# Side chain by side chain: a minibinder for a wheat BACK domain protein

The target is a BPM/SPOP BACK domain-containing protein from wheat (Triticum), and the sequence used here may be just one domain of it.

Target sequence: MSFEMGWLKLICEEKLCEYIHVGTAANILALVEQHCCEGLKKACFDFFAAPENLRAVAVTHSFQHLSVNFPSLMVELMAMFPVH

The binding site is mostly helical, with a few loops, and mixes hydrophobic side chains with polar and charged ones. A 94-residue minibinder meets it with its first and second helices.

Starting binder: SSEGQIRGLQVELARLQRMAKKQLALQEKVFNQLMEAVRRNDEGEKAGDKKAAKRYERLIFRKLDEIIRLLTRLGELIAQIAAVQAAIERIRAS

Here is the predicted structure of the unmutated complex.
Amino acid sequence: MSFEMGWLKLICEEKLCEYIHVGTAANILALVEQHCCEGLKKACFDFFAAPENLRAVAVTHSFQHLSVNFPSLMVELMAMFPVH
Amino acid sequence: SSEGQIRGLQVELARLQRMAKKQLALQEKVFNQLMEAVRRNDEGEKAGDKKAAKRYERLIFRKLDEIIRLLTRLGELIAQIAAVQAAIERIRAS
């Protein structure tokens, strides 16, 4: 298991997790999708797993931007929440 | 007048939306630069090139600081947009 990115990448991801909130989560998720930041992506999805957080994010301009420009992420996000 | 209030809010909304669009583009650019610096630091470490590795380490922290500032600004813009949209809807509902 020696193919992992350097330790500085992990530090950057950990630091950026501190800035995940209603106003930033959708944008951070969009950035992550383009760069394979697995830890940060998981942190964004963990944030959305809280229904209060997802509800607040879903009405934001940045989420609307995410839904239009990154439909594969929307599929992944919806798969976390079975409708039935 | 309600029509005048809505027109004023619509002008402000358009301004904020343009700022948010520019902000998102800038954030994407800076994030790409951060990830490239991470990649080059890793290459320097693997090659034993301590000078290159240290140079890119410094760039990583500079770009990290930049993206944190941009994320803070984005949060402010999103909140302002939401507030303006809510104000318009309140007037239309009254």
């Amino acid at each position: 298991m020696s193919f992992e990115m350097g330790w500085l990448k992990l530090i950057c991801e950990e630091k950026l997790c501190e800035y995940i909130h209603v106003g930033t989560a959708a944008n951070i998720l969009a950035l992550v999708e383009q760069h394979c930041c697995e830890g940060l992506k998981k942190a964004c999805f963990d944030f959305f797993a809280a229904p209060e957080n997802l509800r607040a994010v879903a009405v934001t301009h940045s989420f609307q931007h995410l839904s239009v420009n990154f439909p594969s992420l929307m599929v992944e996000l919806m798969a976390m929440f079975p409708v039935h | 007048s309600s029509e005048g209030q809505i027109r004023g809010l619509q002008v402000e909304l358009a301004r904020l939306q343009r700022m948010a669009k520019k902000q998102l583009a800038l954030q994407e650019k800076v994030f790409n630069q951060l990830m490239e610096a991470v990649r080059r630091n890793d290459e320097g470490e693997k090659a034993g090139d301590k000078k290159a590795a240290k140079r890119y380490e410094r760039l990583i922290f500079r770009k990290l600081d930049e993206i944190i500032r941009l994320l803070t600004r984005l949060g402010e813009l999103i909140a302002q947009i939401a507030a303006v949209q809510a104000a318009i809807e309140r007037i239309r509902a009254s």

Each step makes one mutation in the parent, meaning the best design so far. All the complexes are computer models, so both structures and outcomes are predictions, not measurements.

## Step 1: Ile68 to Glu

Ile68, on the binder's second helix, rests against the target's Lys15 and Tyr19. With glutamate here, the design is a poorer predicted binder. The model cannot place it with confidence, but a charged group probably substitutes badly for a hydrophobic contact, even with a lysine nearby. Isoleucine stays.

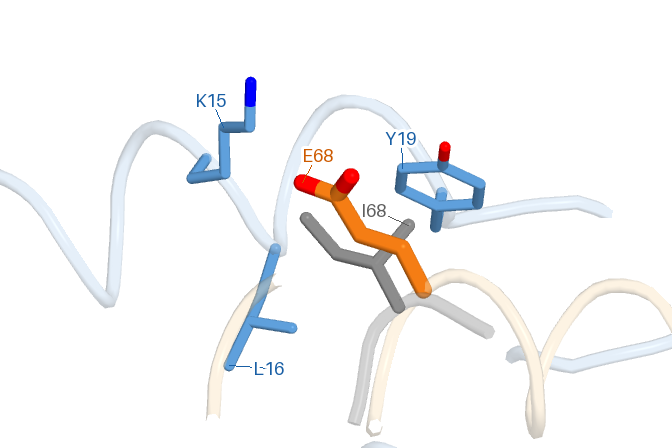
Ile68 to Glu, with the old side chain in gray, the new one in orange, and the target's Lys15, Leu16 and Tyr19 in blue. Here and below, any dashes link polar atoms that lie close in one sampled model; the discussion ignores those that don't recur across predictions.

## Step 2: Gln27 to Asn

The binder's Gln27, on the first helix, hydrogen-bonds to a target residue that shares its number, Asn27. Shortening it to asparagine makes the design far more likely to bind, by the model, and this variant becomes the parent.

The hydrogen bond keeps the same partner, so the contacts alone do not explain the gain. Asparagine offers the same amide on a shorter arm, which may fit the gap better and give up less freedom on binding.

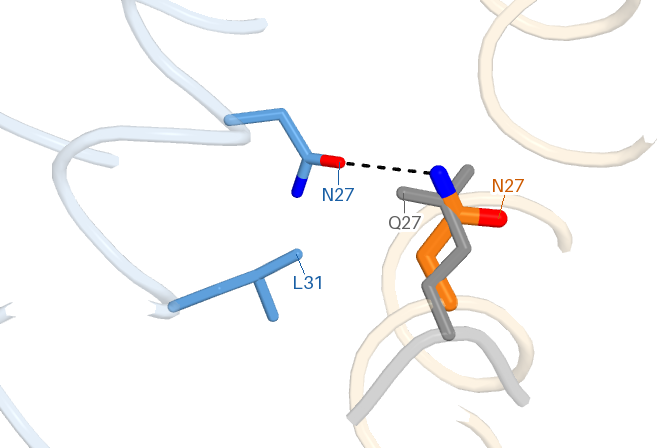
Gln27 to Asn in the binder, beside the target's Asn27 and Leu31.

## Step 3: Phe31 to Trp

Phe31, on the binder's first helix, nestles among the target's Leu31, His35 and Cys37. Tryptophan gives a far poorer predicted binder and is not kept. No reliable arrangement of the complex emerges. The side chain is still aromatic, but its double ring may be too bulky for the space.

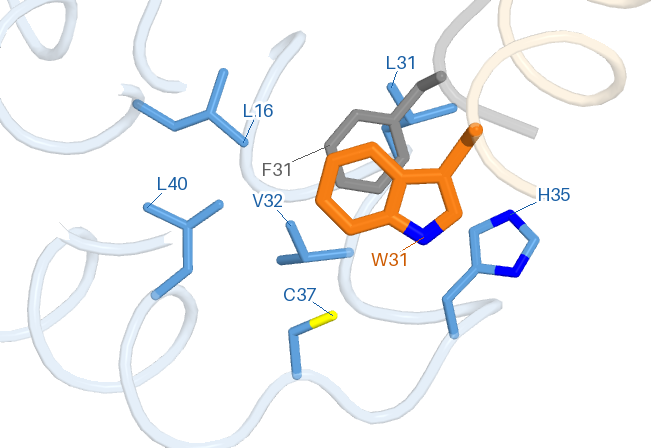
Phe31 to Trp, among the target's Leu16, Leu31, Val32, His35, Cys37 and Leu40.

## Step 4: Ile81 to Gln

Far along the binder's second helix, Ile81 only grazes the target's His61. Swapping in glutamine leaves predicted binding about the same, and the parent stands. The new side chain makes equally faint contact, suggesting that this position is too peripheral for the change in polarity to matter.

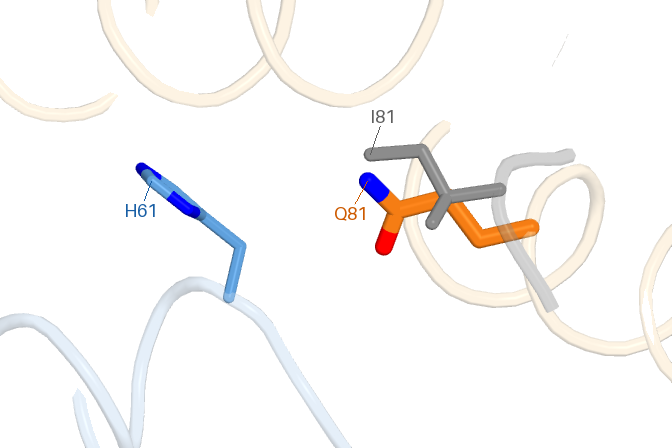
Ile81 to Gln, near the target's His61.

## Step 5: Ile68 to Glu, in the Asn27 parent

This mutation returns in the parent carrying Asn27, where binder Ile68 still lies against the target's Lys15 and Tyr19. Again the design is less likely to bind, by the model, and it is set aside.

Glu68 touches Tyr19 but loses Lys15, so the hoped-for pairing of opposite charges that chemistry might suggest does not appear. New contacts from binder Ile67 to target Leu16, and from binder Leu71 to target Tyr19, apparently cannot compensate.

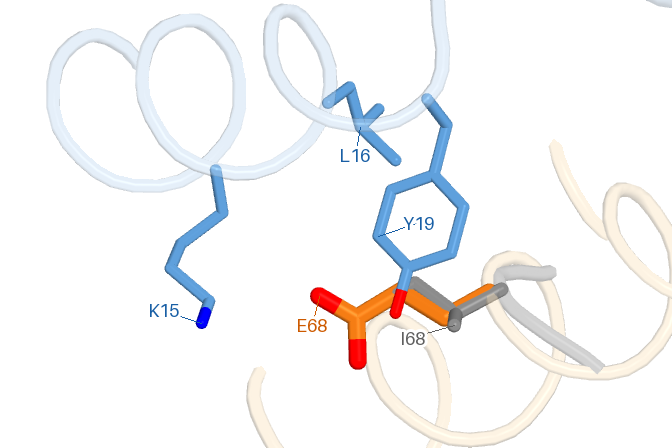
Ile68 to Glu, with the target's Lys15, Leu16 and Tyr19.

## Step 6: Asn27 to Leu

The binder's Asn27, hydrogen-bonded to the target's Asn27, becomes leucine, which is similar in size but nonpolar. The result is a far poorer predicted binder with no dependable placement, so asparagine remains. Leucine's side chain cannot form the hydrogen bond and may leave the target's amide covered without a partner.

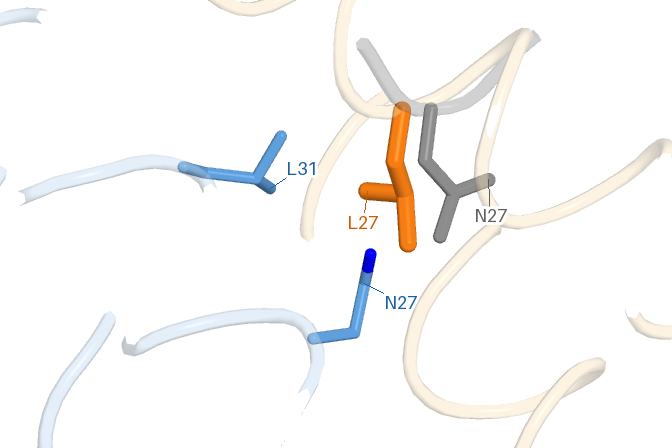
Asn27 to Leu, with the variant overlaid on the parent's pose beside the target's Asn27 and Leu31.

## Step 7: Phe31 to Ser

Small, polar serine replaces the binder ring that contacts the target's Leu31, His35 and Cys37. By the model, this design is far less likely to bind, and Phe31 is retained. How the variant would sit is uncertain, but serine probably leaves a hollow where the ring buries hydrophobic surface.

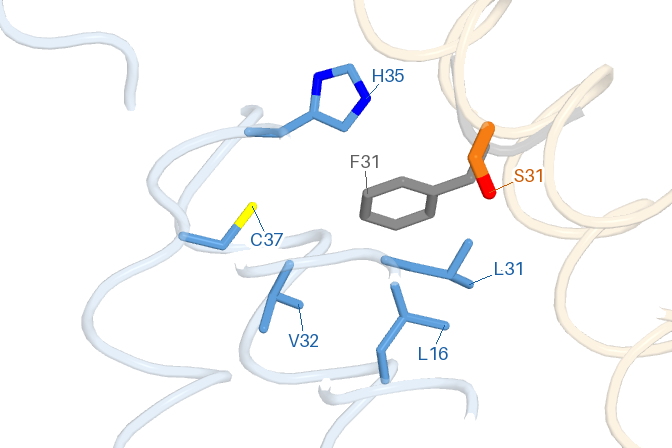
Phe31 to Ser, superimposed on the parent's pose among the target's Leu16, Leu31, Val32, His35 and Cys37.

## Step 8: Glu57 to Asp

Glu57, on the binder's second helix, leans on the target's Leu8. Aspartate keeps the charge with one less methylene group. It makes a much poorer predicted binder, which the model cannot position confidently, and it is dropped. Glutamate's longer carbon stretch may be what reaches Leu8, though that contact hardly explains so large a loss.

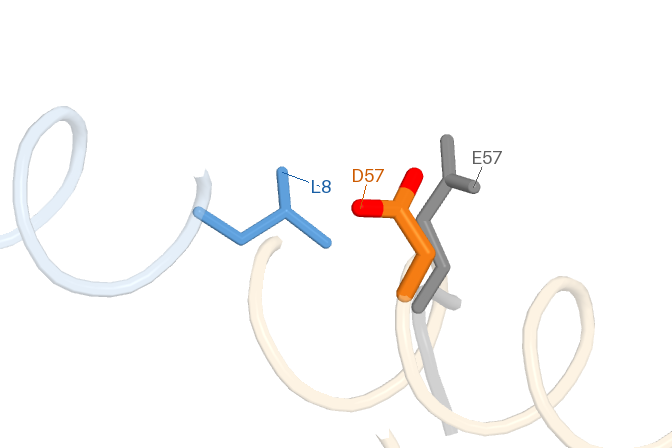
Glu57 to Asp, laid over the parent's pose next to the target's Leu8.

## Step 9: Phe31 to Met

Methionine, hydrophobic and flexible, takes the place of binder Phe31 against the target's Leu31, His35 and Cys37. The model rates this variant far less likely to bind and finds no convincing pose, so the parent is unchanged. Taken with tryptophan and serine, this suggests that the spot needs phenylalanine's size and flat shape as well as its hydrophobicity.

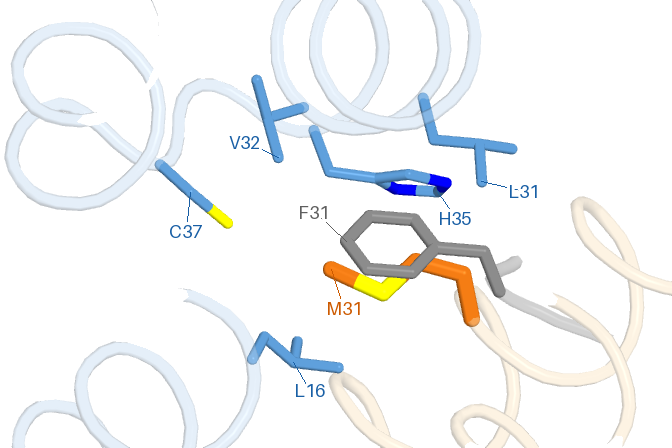
Phe31 to Met, surrounded by the target's Leu16, Leu31, Val32, His35 and Cys37.

## Step 10: Leu74 to Asn

Leu74, on the binder's second helix, sits against the target's Asn27. Mutating it to asparagine yields a poorer predicted binder, and leucine is kept.

Asn74 hydrogen-bonds to the target's Ser62 and the backbone of its Gly23, while binder Leu71 loses contact with target Thr24. Polar groups must shed water to pair up, so the new bonds may not repay the lost packing.

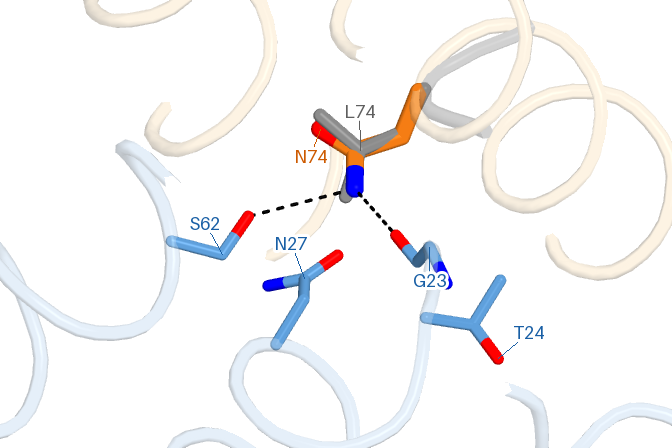
Leu74 to Asn, with the target's Gly23, Thr24, Asn27 and Ser62.

## Step 11: Gly75 to Gln

Gly75, on the binder's second helix, only brushes the target's loop residues His21, Gly23 and Thr24. With glutamine, the design is about as likely to bind, by the model, and the mutation is not carried forward. Gln75 does settle against His21, but the cost of holding a flexible side chain still may cancel the benefit.

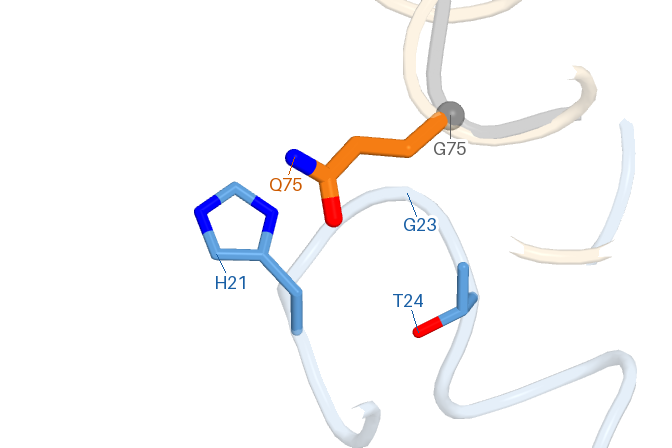
Gly75 to Gln, beside the target's His21, Gly23 and Thr24.

## Step 12: Ile78 to Asn

One helical turn further on, binder Ile78 contacts the target's Gly23 and Thr60. Asparagine makes neither a better nor a poorer predicted binder, so the parent stays. Asn78 hydrogen-bonds to the target's Gly23 backbone and Ser62, in what looks like an even trade of packing for polar contacts.

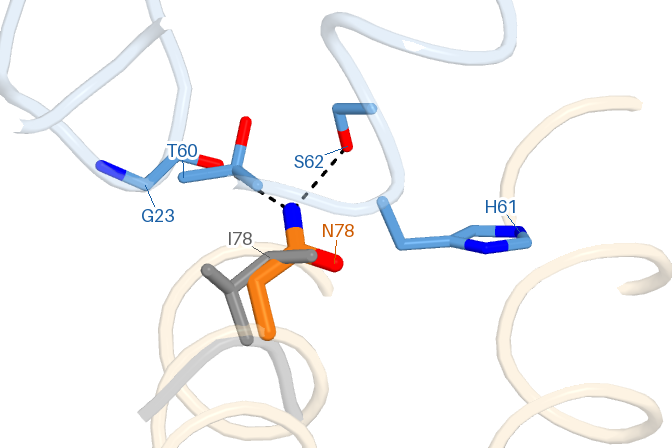
Ile78 to Asn, near the target's Gly23, Thr60, His61 and Ser62.

## Step 13: Leu64 to Val

Leu64 reaches from the binder's second helix to Cys12, Lys15 and Leu16 on a target helix. Valine leaves the design far less likely to bind, by the model, and is discarded. There is no trustworthy pose to inspect. Valine is shorter and branches next to the backbone, so it may both fall short of the target and suit the helix less well.

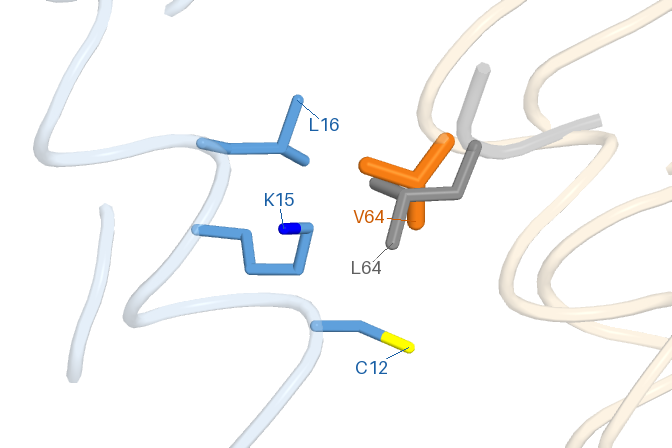
Leu64 to Val, facing the target's Cys12, Lys15 and Leu16.

## Step 14: Leu71 to His

On the same face of that binder helix, Leu71 tucks against the target's Thr24 and Ile28. The histidine variant is a far poorer predicted binder, so leucine remains. Its placement is unresolved, but a rigid, polar ring plausibly fits badly where a branched hydrocarbon meets Ile28.

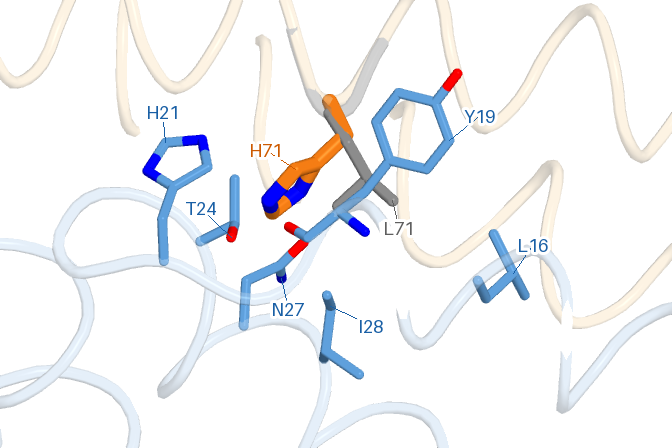
Leu71 to His, overlaid on the parent's pose with the target's Leu16, Tyr19, His21, Thr24, Asn27 and Ile28.

## Step 15: Glu28 to Ser

In the parent, Glu28 on the first helix lies against the target's Leu31. Serine makes the design much less likely to bind, by the model, and is not adopted.

Ser28 contacts the target's His35 instead, hydrogen-bonding through both backbone and side chain. It probably lacks the reach to cover Leu31, or to meet target Gln34, which Glu28 hydrogen-bonds to in the starting design.

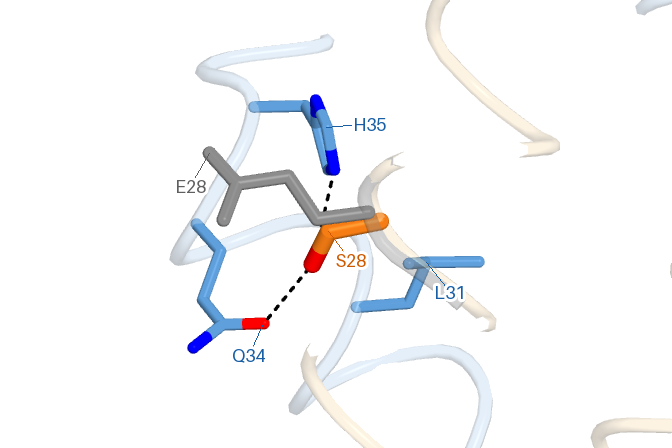
Glu28 to Ser, with the parent laid onto the variant's pose beside the target's Leu31, Gln34 and His35.

## Step 16: Ile78 to Glu

Glutamate now replaces binder Ile78, which rests on the target's Gly23 and Thr60. This is a better predicted binder, and it becomes the parent.

Glu78 keeps those contacts, adds the target's His61, and hydrogen-bonds to the backbone of His61 and Ser62 and to the Ser62 side chain. These residues begin a helix, where free backbone NH groups typically welcome a negative charge. Unlike asparagine, glutamate seems long enough to add hydrogen bonds while preserving the packing.

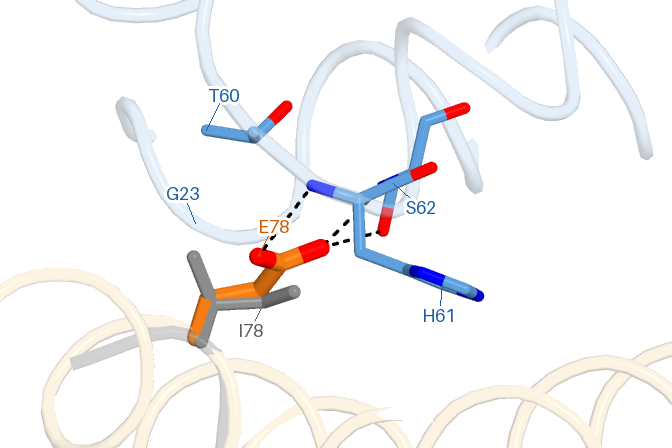
Ile78 to Glu, with the target's Gly23, Thr60, His61 and Ser62.

## Step 17: Ile60 to Leu

Ile60, on the binder's second helix, touches the target's Leu8. Its isomer leucine gives a comparable predicted binder, and the parent is retained. Leu60 reaches the target's Cys12 as well as Leu8, but either hydrophobic shape seems to serve.

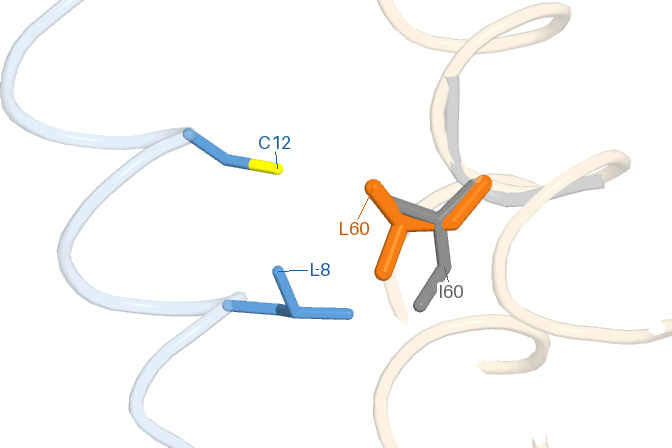
Ile60 to Leu, next to the target's Leu8 and Cys12.

## The final design

The best design carries Gln27 to Asn and Ile78 to Glu. By the model, it is far more likely to bind than the starting design, and its interface is predicted with confidence.

Final binder: SSEGQIRGLQVELARLQRMAKKQLALNEKVFNQLMEAVRRNDEGEKAGDKKAAKRYERLIFRKLDEIIRLLTRLGELEAQIAAVQAAIERIRAS

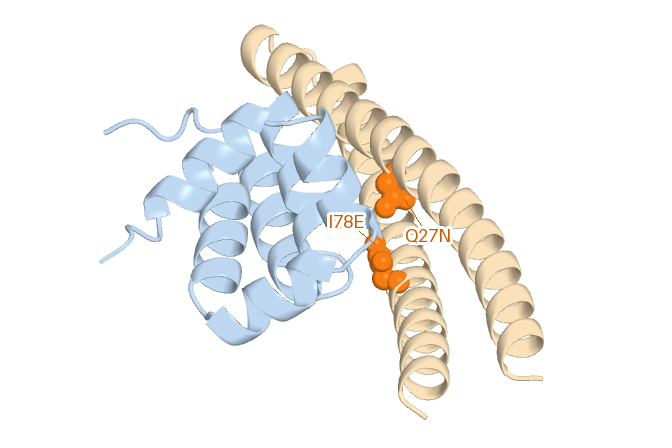
The final complex, with the target in pale blue, the binder in pale orange, and the mutated binder side chains Asn27 and Glu78 as orange spheres.

## What this target wants from a binder

The predictions favor a hydrophobic stripe along the binder's second helix. Leu64 and Ile68 cover the target helix from Cys12 to Tyr19, while Leu71 and Leu74 meet the target's Thr24, Asn27 and Ile28. A glutamate is preferred at each end, with Glu57 against target Leu8 and Glu78 bonding to target His61 and Ser62.

On the first helix, they favor a short amide at position 27 to pair with the target's Asn27, a glutamate at 28 within reach of the target's Gln34, and phenylalanine at 31 against the target's Leu31, His35 and Cys37. Binder positions 60, 75 and 81 tolerate the one substitution tried at each.

The models argue against putting polar or charged groups in the stripe, shortening the binder's Glu28, Glu57 or Leu64, removing the amide at 27, or replacing Phe31. New hydrogen bonds look most useful when the existing packing survives alongside them.